The site on 7,8-dihydroneopterin aldolase posed a problem of mixed chemistry: a binder had to cover nonpolar side chains while accommodating the histidines, charged groups and exposed backbone among them. The starting design was a 65-residue minibinder that met this surface with two helices.

Target sequence: MTQGRLVLQGLVFHAYHGHCPEEAVLGGRFVVDVEMRLSLAEIQDDLSRTVDYAQVYERVRQEVTGQRRRLIETLADQIAERLWQSYPQLEALTVRVHKPHAPLPGLFEDVYVEVDRRRAVSRAEAS

Starting binder sequence: SRELFKRVEAYYKMSLRNLLRLLKEAKEAGDERKARQVQYNLEQLNKDFDKFVEEMEEEERRRNQ

Computed backbone of the complex, before any changes:
Amino acid sequence: MTQGRLVLQGLVFHAYHGHCPEEAVLGGRFVVDVEMRLSLAEIQDDLSRTVDYAQVYERVRQEVTGQRRRLIETLADQIAERLWQSYPQLEALTVRVHKPHAPLPGLFEDVYVEVDRRRAVSRAEAS
Amino acid sequence: SRELFKRVEAYYKMSLRNLLRLLKEAKEAGDERKARQVQYNLEQLNKDFDKFVEEMEEEERRRNQ
């Protein structure tokens, strides 16, 4: 049985998350990755049998452009929770929220948080 | 306040520099999609900064009445 992976990588937004007042004023660049693991065995070339990635994008967009969060950990957790509840067929989910312009004094390439969700896998199901 | 303005201005300069670097890198790589995404971020940054400056100038005018 084939477990597949549906990935939305590098979803770019401008948003105002952060605890510093200058972040609330000017916002910043946020990047979201979503990786969904699901079974491909029963899809039968039917959109209704898989996860619609356009819907996933819209749900992510709504979370990122909606309520401002002080912590990207909270944002990532809320995105993951919404997707997890929306798609019970997911066997695993990873959400990454990147804040590449985090207001840090040093040189760096990126700051991100990663949140995972997994369903329990019985030994009979894993074969 | 003056302290808020300094913090916002410093953050703006840092953010602008970083976005311009990303834009240059995207153009040099021929990555048109990333270049458009970075241009979108630049537009939003500048829009918000211009609005902030306008609001601070209006507040100063009211304070001087």

All structures and effects on binding came from computation rather than experiment. Each mutant was built from and compared with the reference, the best design up to that point. Residues belong to the binder unless assigned to the target.

The first mutant, L4T/L19V/Q37V, weakened the modelled interaction. The shorter side chains at 4 and 19 no longer held target P21 and H101, although V37 still lay against target V12. Hydrogen bonds from Y11 and N41 also disappeared.

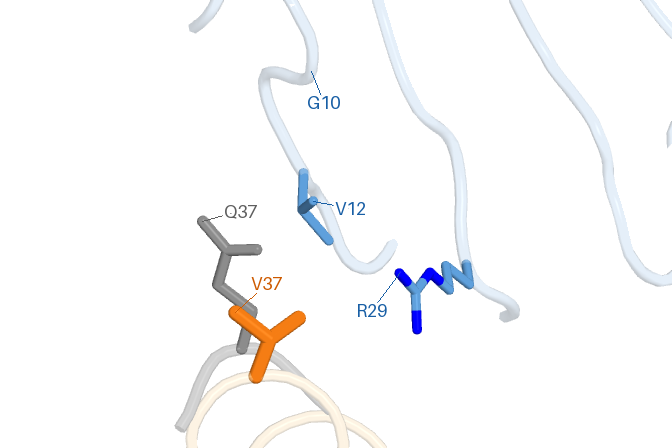
Q37V beside target G10, V12 and R29; close-ups show old side chains in gray, new ones in orange and target residues in blue. The close-ups each come from a single predicted structure, whose polar contacts are dashed; the description keeps to bonds found in a majority of the models.

With N41Y alone, the modelled interaction got weaker. On helix 2, asparagine had hydrogen-bonded to target R29 and the backbone of target F13. Tyrosine packed against target V12 and R29 but made neither bond, and several helix 1 contacts were lost, suggesting that the ring was poorly accommodated.

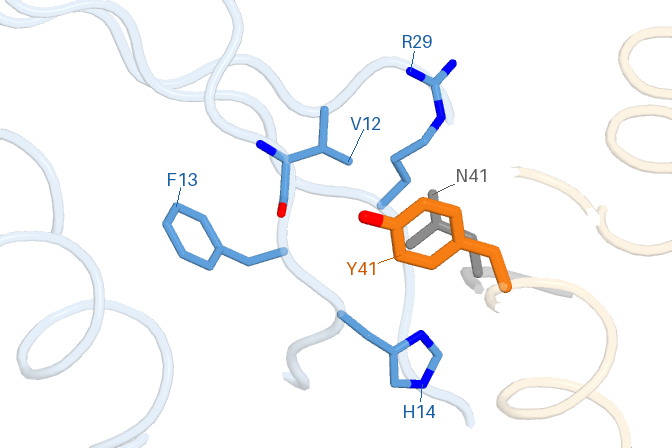
N41Y with target V12, F13, H14 and R29.

R7Y/M14E/Q37R made the modelled interaction far weaker. R7 had formed a salt bridge with target E22, M14 had grazed target H101 and P103, and Q37 had touched target V12. The mutant could not be placed reliably, so its contacts were unknown.

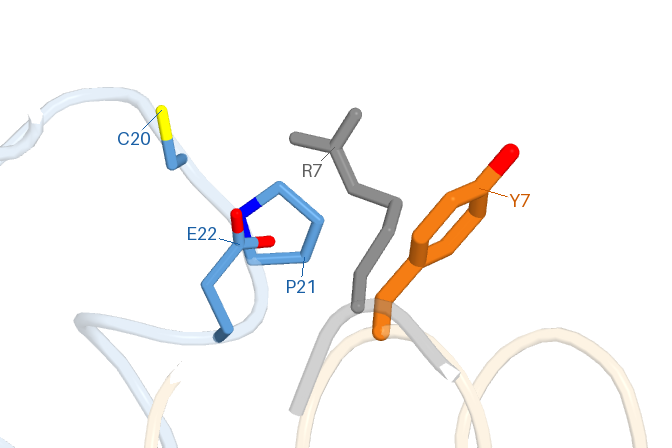
R7Y near target C20, P21 and E22.

The single edit L19R gave a weaker modelled interaction. Arginine still rested on target H101, but helix 2 lost contacts with target V12, F13 and H14. A long, cationic side chain may have disturbed the seating of the neighbouring helix.

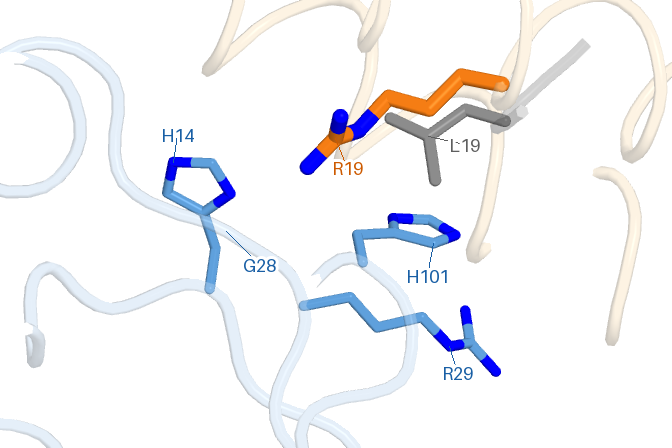
L19R among target H14, G28, R29 and H101.

For V8R/D48M/F49D, the modelled interaction weakened sharply, and no dependable pose emerged. All three original residues had contacted target L26, and D48 had hydrogen-bonded to target H14 and Y16. Placing charges around the leucine while removing those bonds was a plausible cause.

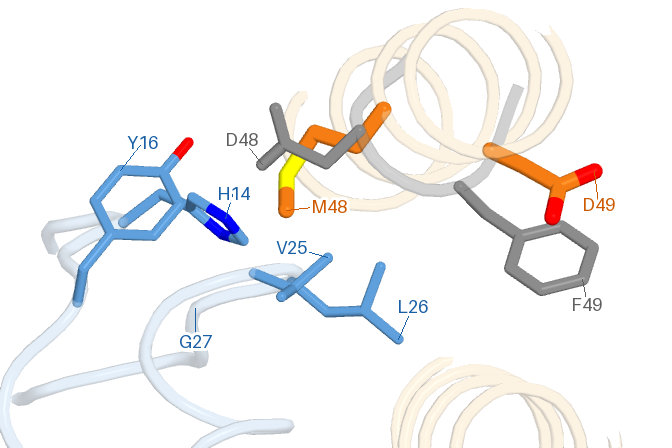
D48M and F49D, overlaid on the earlier design's pose, with target H14, Y16, V25, L26 and G27.

R7Y/Q37H also weakened the modelled interaction. H37 kept the contact with target V12, whereas Y7 gave up the salt bridge and only brushed target E22. The cost could not be assigned to either edit alone.

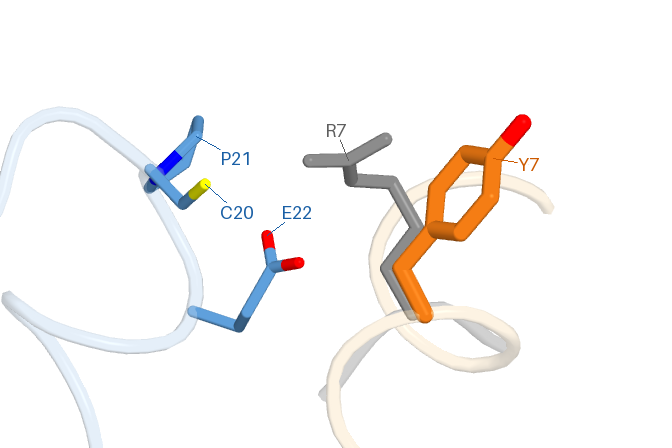
R7Y beside target C20, P21 and E22.

F49W strengthened the modelled interaction and became the reference. Both rings packed against target L26 from helix 2, so the contacts offered no clear explanation for the gain.

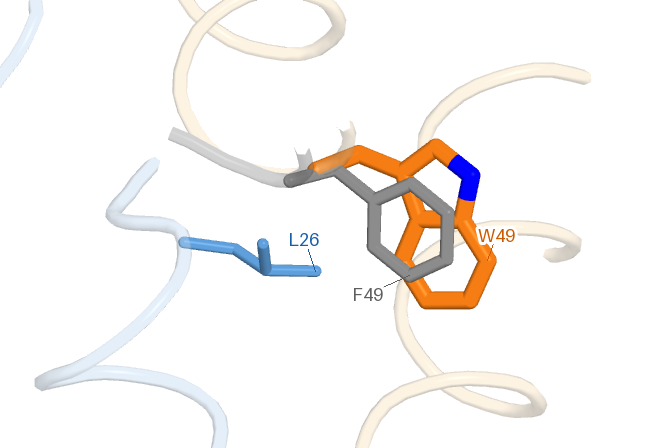
F49W against target L26.

With M14H/K34E, the modelled interaction grew stronger again, and both edits were kept. Methionine had packed against target P103, while the new histidine hydrogen-bonded to the loop backbone at target H101 and A102. At 34, a lysine that scarcely reached target R29 gave way to an oppositely charged glutamate that formed a salt bridge. Either could have contributed.

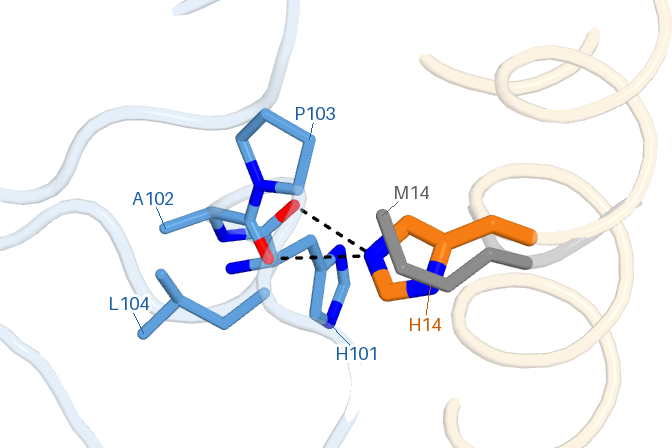
M14H beside target H101, A102, P103 and L104.

L22D/N41H/D48N produced a stronger modelled interaction and was carried forward. D22 replaced leucine's packing on target R29 and H101 with a hydrogen bond to the latter. H41 exchanged asparagine's bond to target R29 for one to target H14, and packed against target V12, H14 and R29. N48 retained the bond to target Y16 and added one to the backbone of target L26, which an amide can donate and a carboxylate cannot.

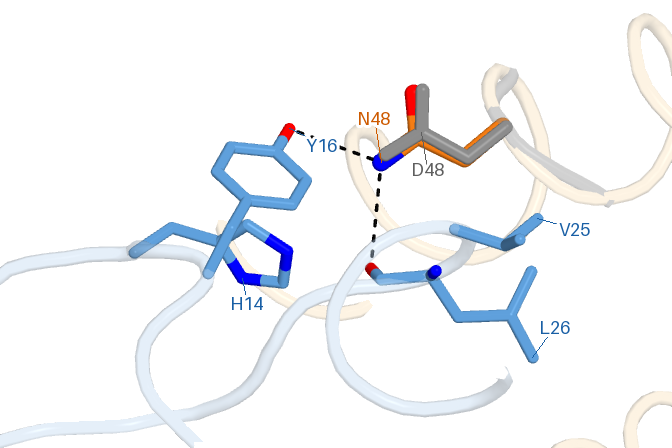
D48N with target H14, Y16, V25 and L26.

The modelled interaction strengthened with Q37I/Y40W/Q44I, which became the reference. I37 and I44 kept the glutamines' contacts with target V12 and H14, respectively, and W40 reached target F13 as well as H14. Together, these helix 2 edits probably buried more nonpolar surface against the target strand.

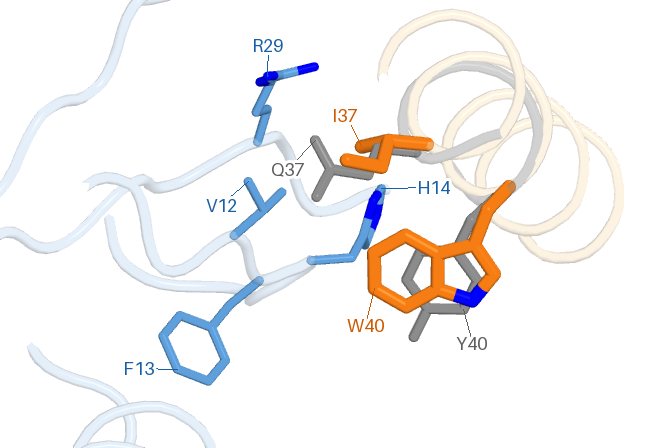
Y40W and Q37I against target V12, F13, H14 and R29.

Y12V/N48Q/F52I left the modelled interaction much weaker. V12 of the binder still touched target L26, and Q48 preserved asparagine's hydrogen bonds. However, I52 made only glancing contact where phenylalanine had covered target V25, and L45 lost target L26. Poorer coverage of this nonpolar pair seemed a likely cause.

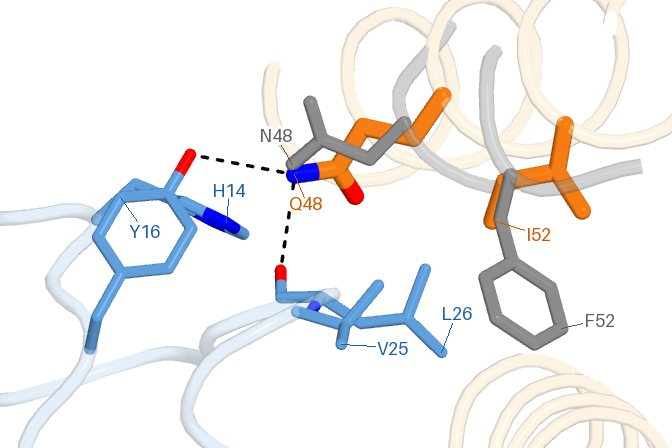
N48Q and F52I near target H14, Y16, V25 and L26.

E34H/I37V left the modelled interaction essentially unchanged, and the reference was retained. V37 still packed against target V12. The salt bridge to target R29 was lost, but H41 gained a hydrogen bond to that arginine, perhaps compensating.

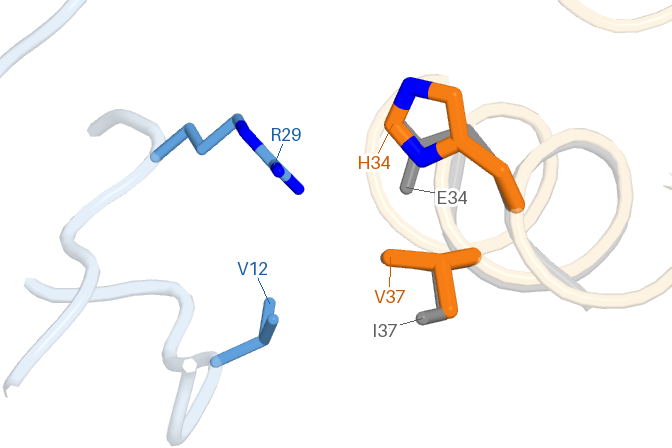
I37V and E34H with target V12 and R29.

I37Y likewise made no appreciable difference to the modelled interaction and was not adopted. Tyrosine lay against target V12 as isoleucine had, suggesting room for side chains of different sizes.

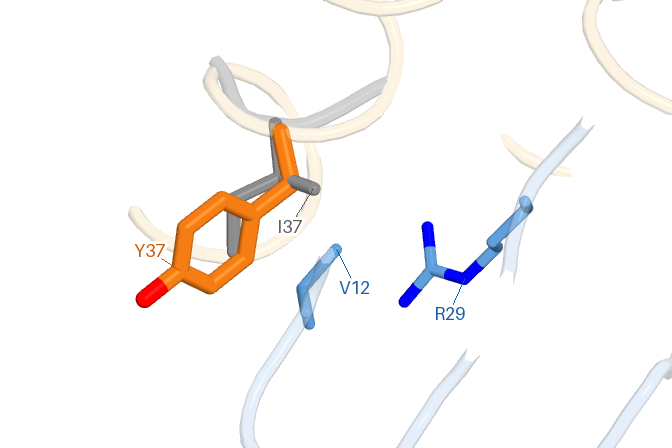
I37Y beside target V12 and R29.

In the Y11F/Y12F/H41N mutant, the modelled interaction got weaker. F11 kept tyrosine's packing but lacked the hydroxyl that had bonded to the backbone of target G27, and F12 barely reached target L26. N41 bonded to target R29 in place of histidine's contacts with target H14. The separate costs were unresolved.

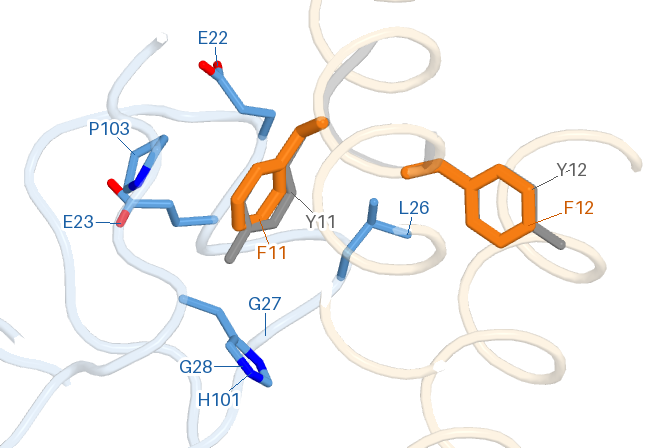
Y11F and Y12F with target E22, E23, L26, G27, G28, H101 and P103.

A far weaker modelled interaction followed L19K/E34K. K19 abandoned target H101 for a hydrogen bond to target H14, and K34 lost the salt bridge. Packing on target V12, L26 and P103 also lapsed. Added positive charge near target R29 may have unsettled the interface.

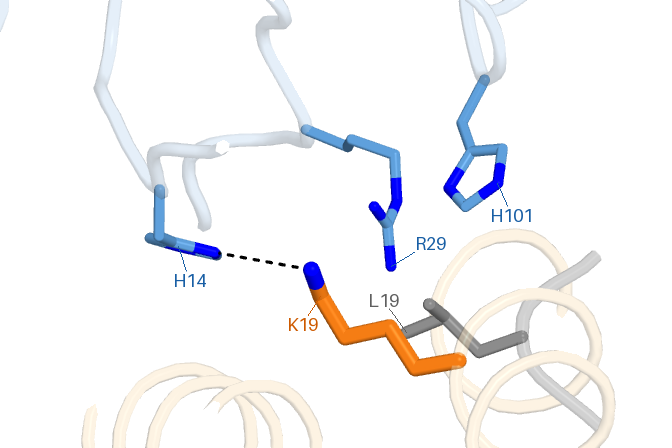
L19K among target H14, R29 and H101.

Y11M/N18Q/E34D weakened the modelled interaction. Q18 and D34 preserved the contacts with target H101 and R29, but M11 lost both target P103 and the bond to target G27. Binder H14 also lost its backbone bonds, suggesting that the tyrosine had helped seat helix 1.

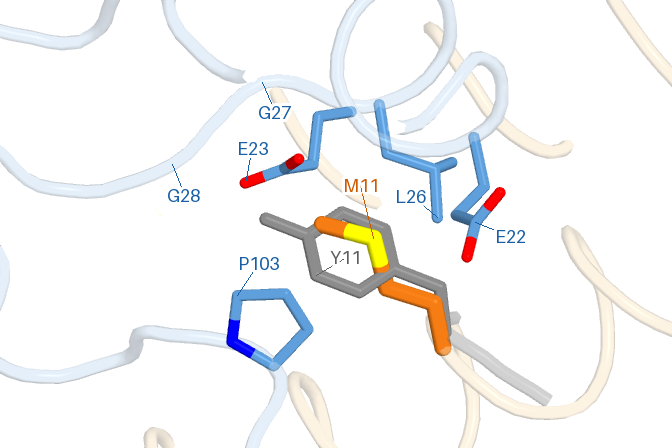
Y11M with target E22, E23, L26, G27, G28 and P103.

The reversion W49F had little effect on the modelled interaction, and W49 stayed. Tryptophan by then only skimmed target L26, whereas phenylalanine packed against it. The earlier advantage of the larger ring apparently depended on its surroundings.

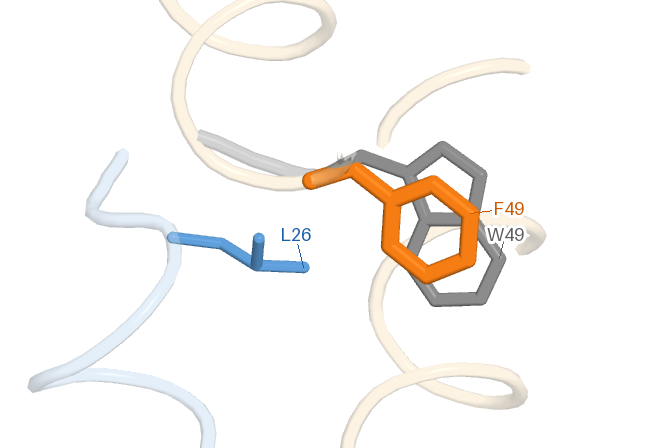
W49F against target L26.

H41K alone weakened the modelled interaction greatly. Lysine bonded to the backbone of target F13 but lost histidine's packing and hydrogen bond with target H14, and the Y12 and W40 contacts with target L26 and F13, respectively, disappeared. A flexible cation beside target R29 was probably a poor substitute for the compact ring.

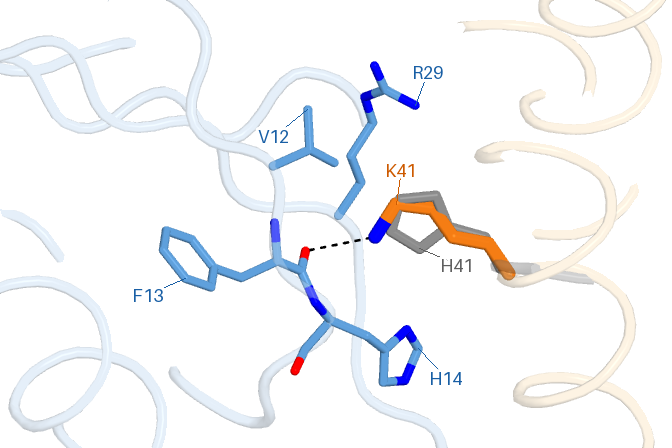
H41K with target V12, F13, H14 and R29.

With R7K/E34A/F52Y, the modelled interaction stayed about the same, and the reference stood. The salt bridges to target E22 and R29 were both lost, while Y52 still covered target V25. New contacts from H41 to target R29 and W49 to target L26 may have offset the losses.

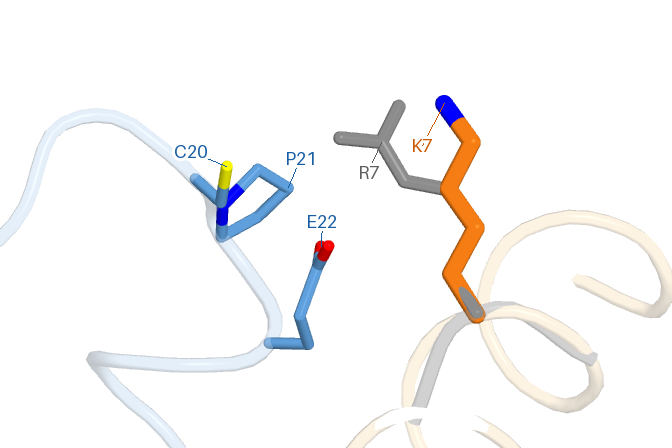
R7K near target C20, P21 and E22.

The best design overall therefore carried M14H, L22D, K34E, Q37I, Y40W, N41H, Q44I, D48N and F49W. Its modelled interaction was far stronger than that of the starting design, and its interface was predicted with confidence.

Final binder sequence: SRELFKRVEAYYKHSLRNLLRDLKEAKEAGDEREARIVQWHLEILNKNWDKFVEEMEEEERRRNQ

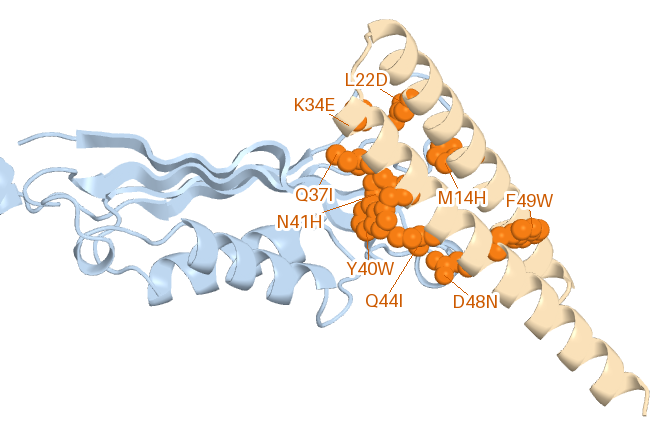
The final complex, with the target in pale blue, the binder in pale orange and side chains differing from the start as orange spheres.

The predictions favored nonpolar coverage of target V25 and L26, supplied by V8, Y11, Y12, L45 and an aromatic ring at 52, with phenylalanine or tryptophan at 49. Along the strand from target V12 to H14, they favored W40, I44 and a hydrophobic residue at 37, where size mattered little. The favored polar contacts ran from Y11 to the target G27 backbone, binder H14 to the target H101 and A102 backbone, binder D22 to target H101, H41 to target H14, and N48 to target Y16 and the L26 backbone. Most of these preferences rested on combined edits; the single edits most directly supported histidine over lysine at 41 and leucine over arginine at 19.

The salt bridges from positions 7 and 34 appeared dispensable in some combinations. The changes to avoid, by these predictions, were positive charge at 19 or 41, tyrosine at 41 and, less certainly, charges around target L26 or loss of the tyrosine at 11 or the ring at 52.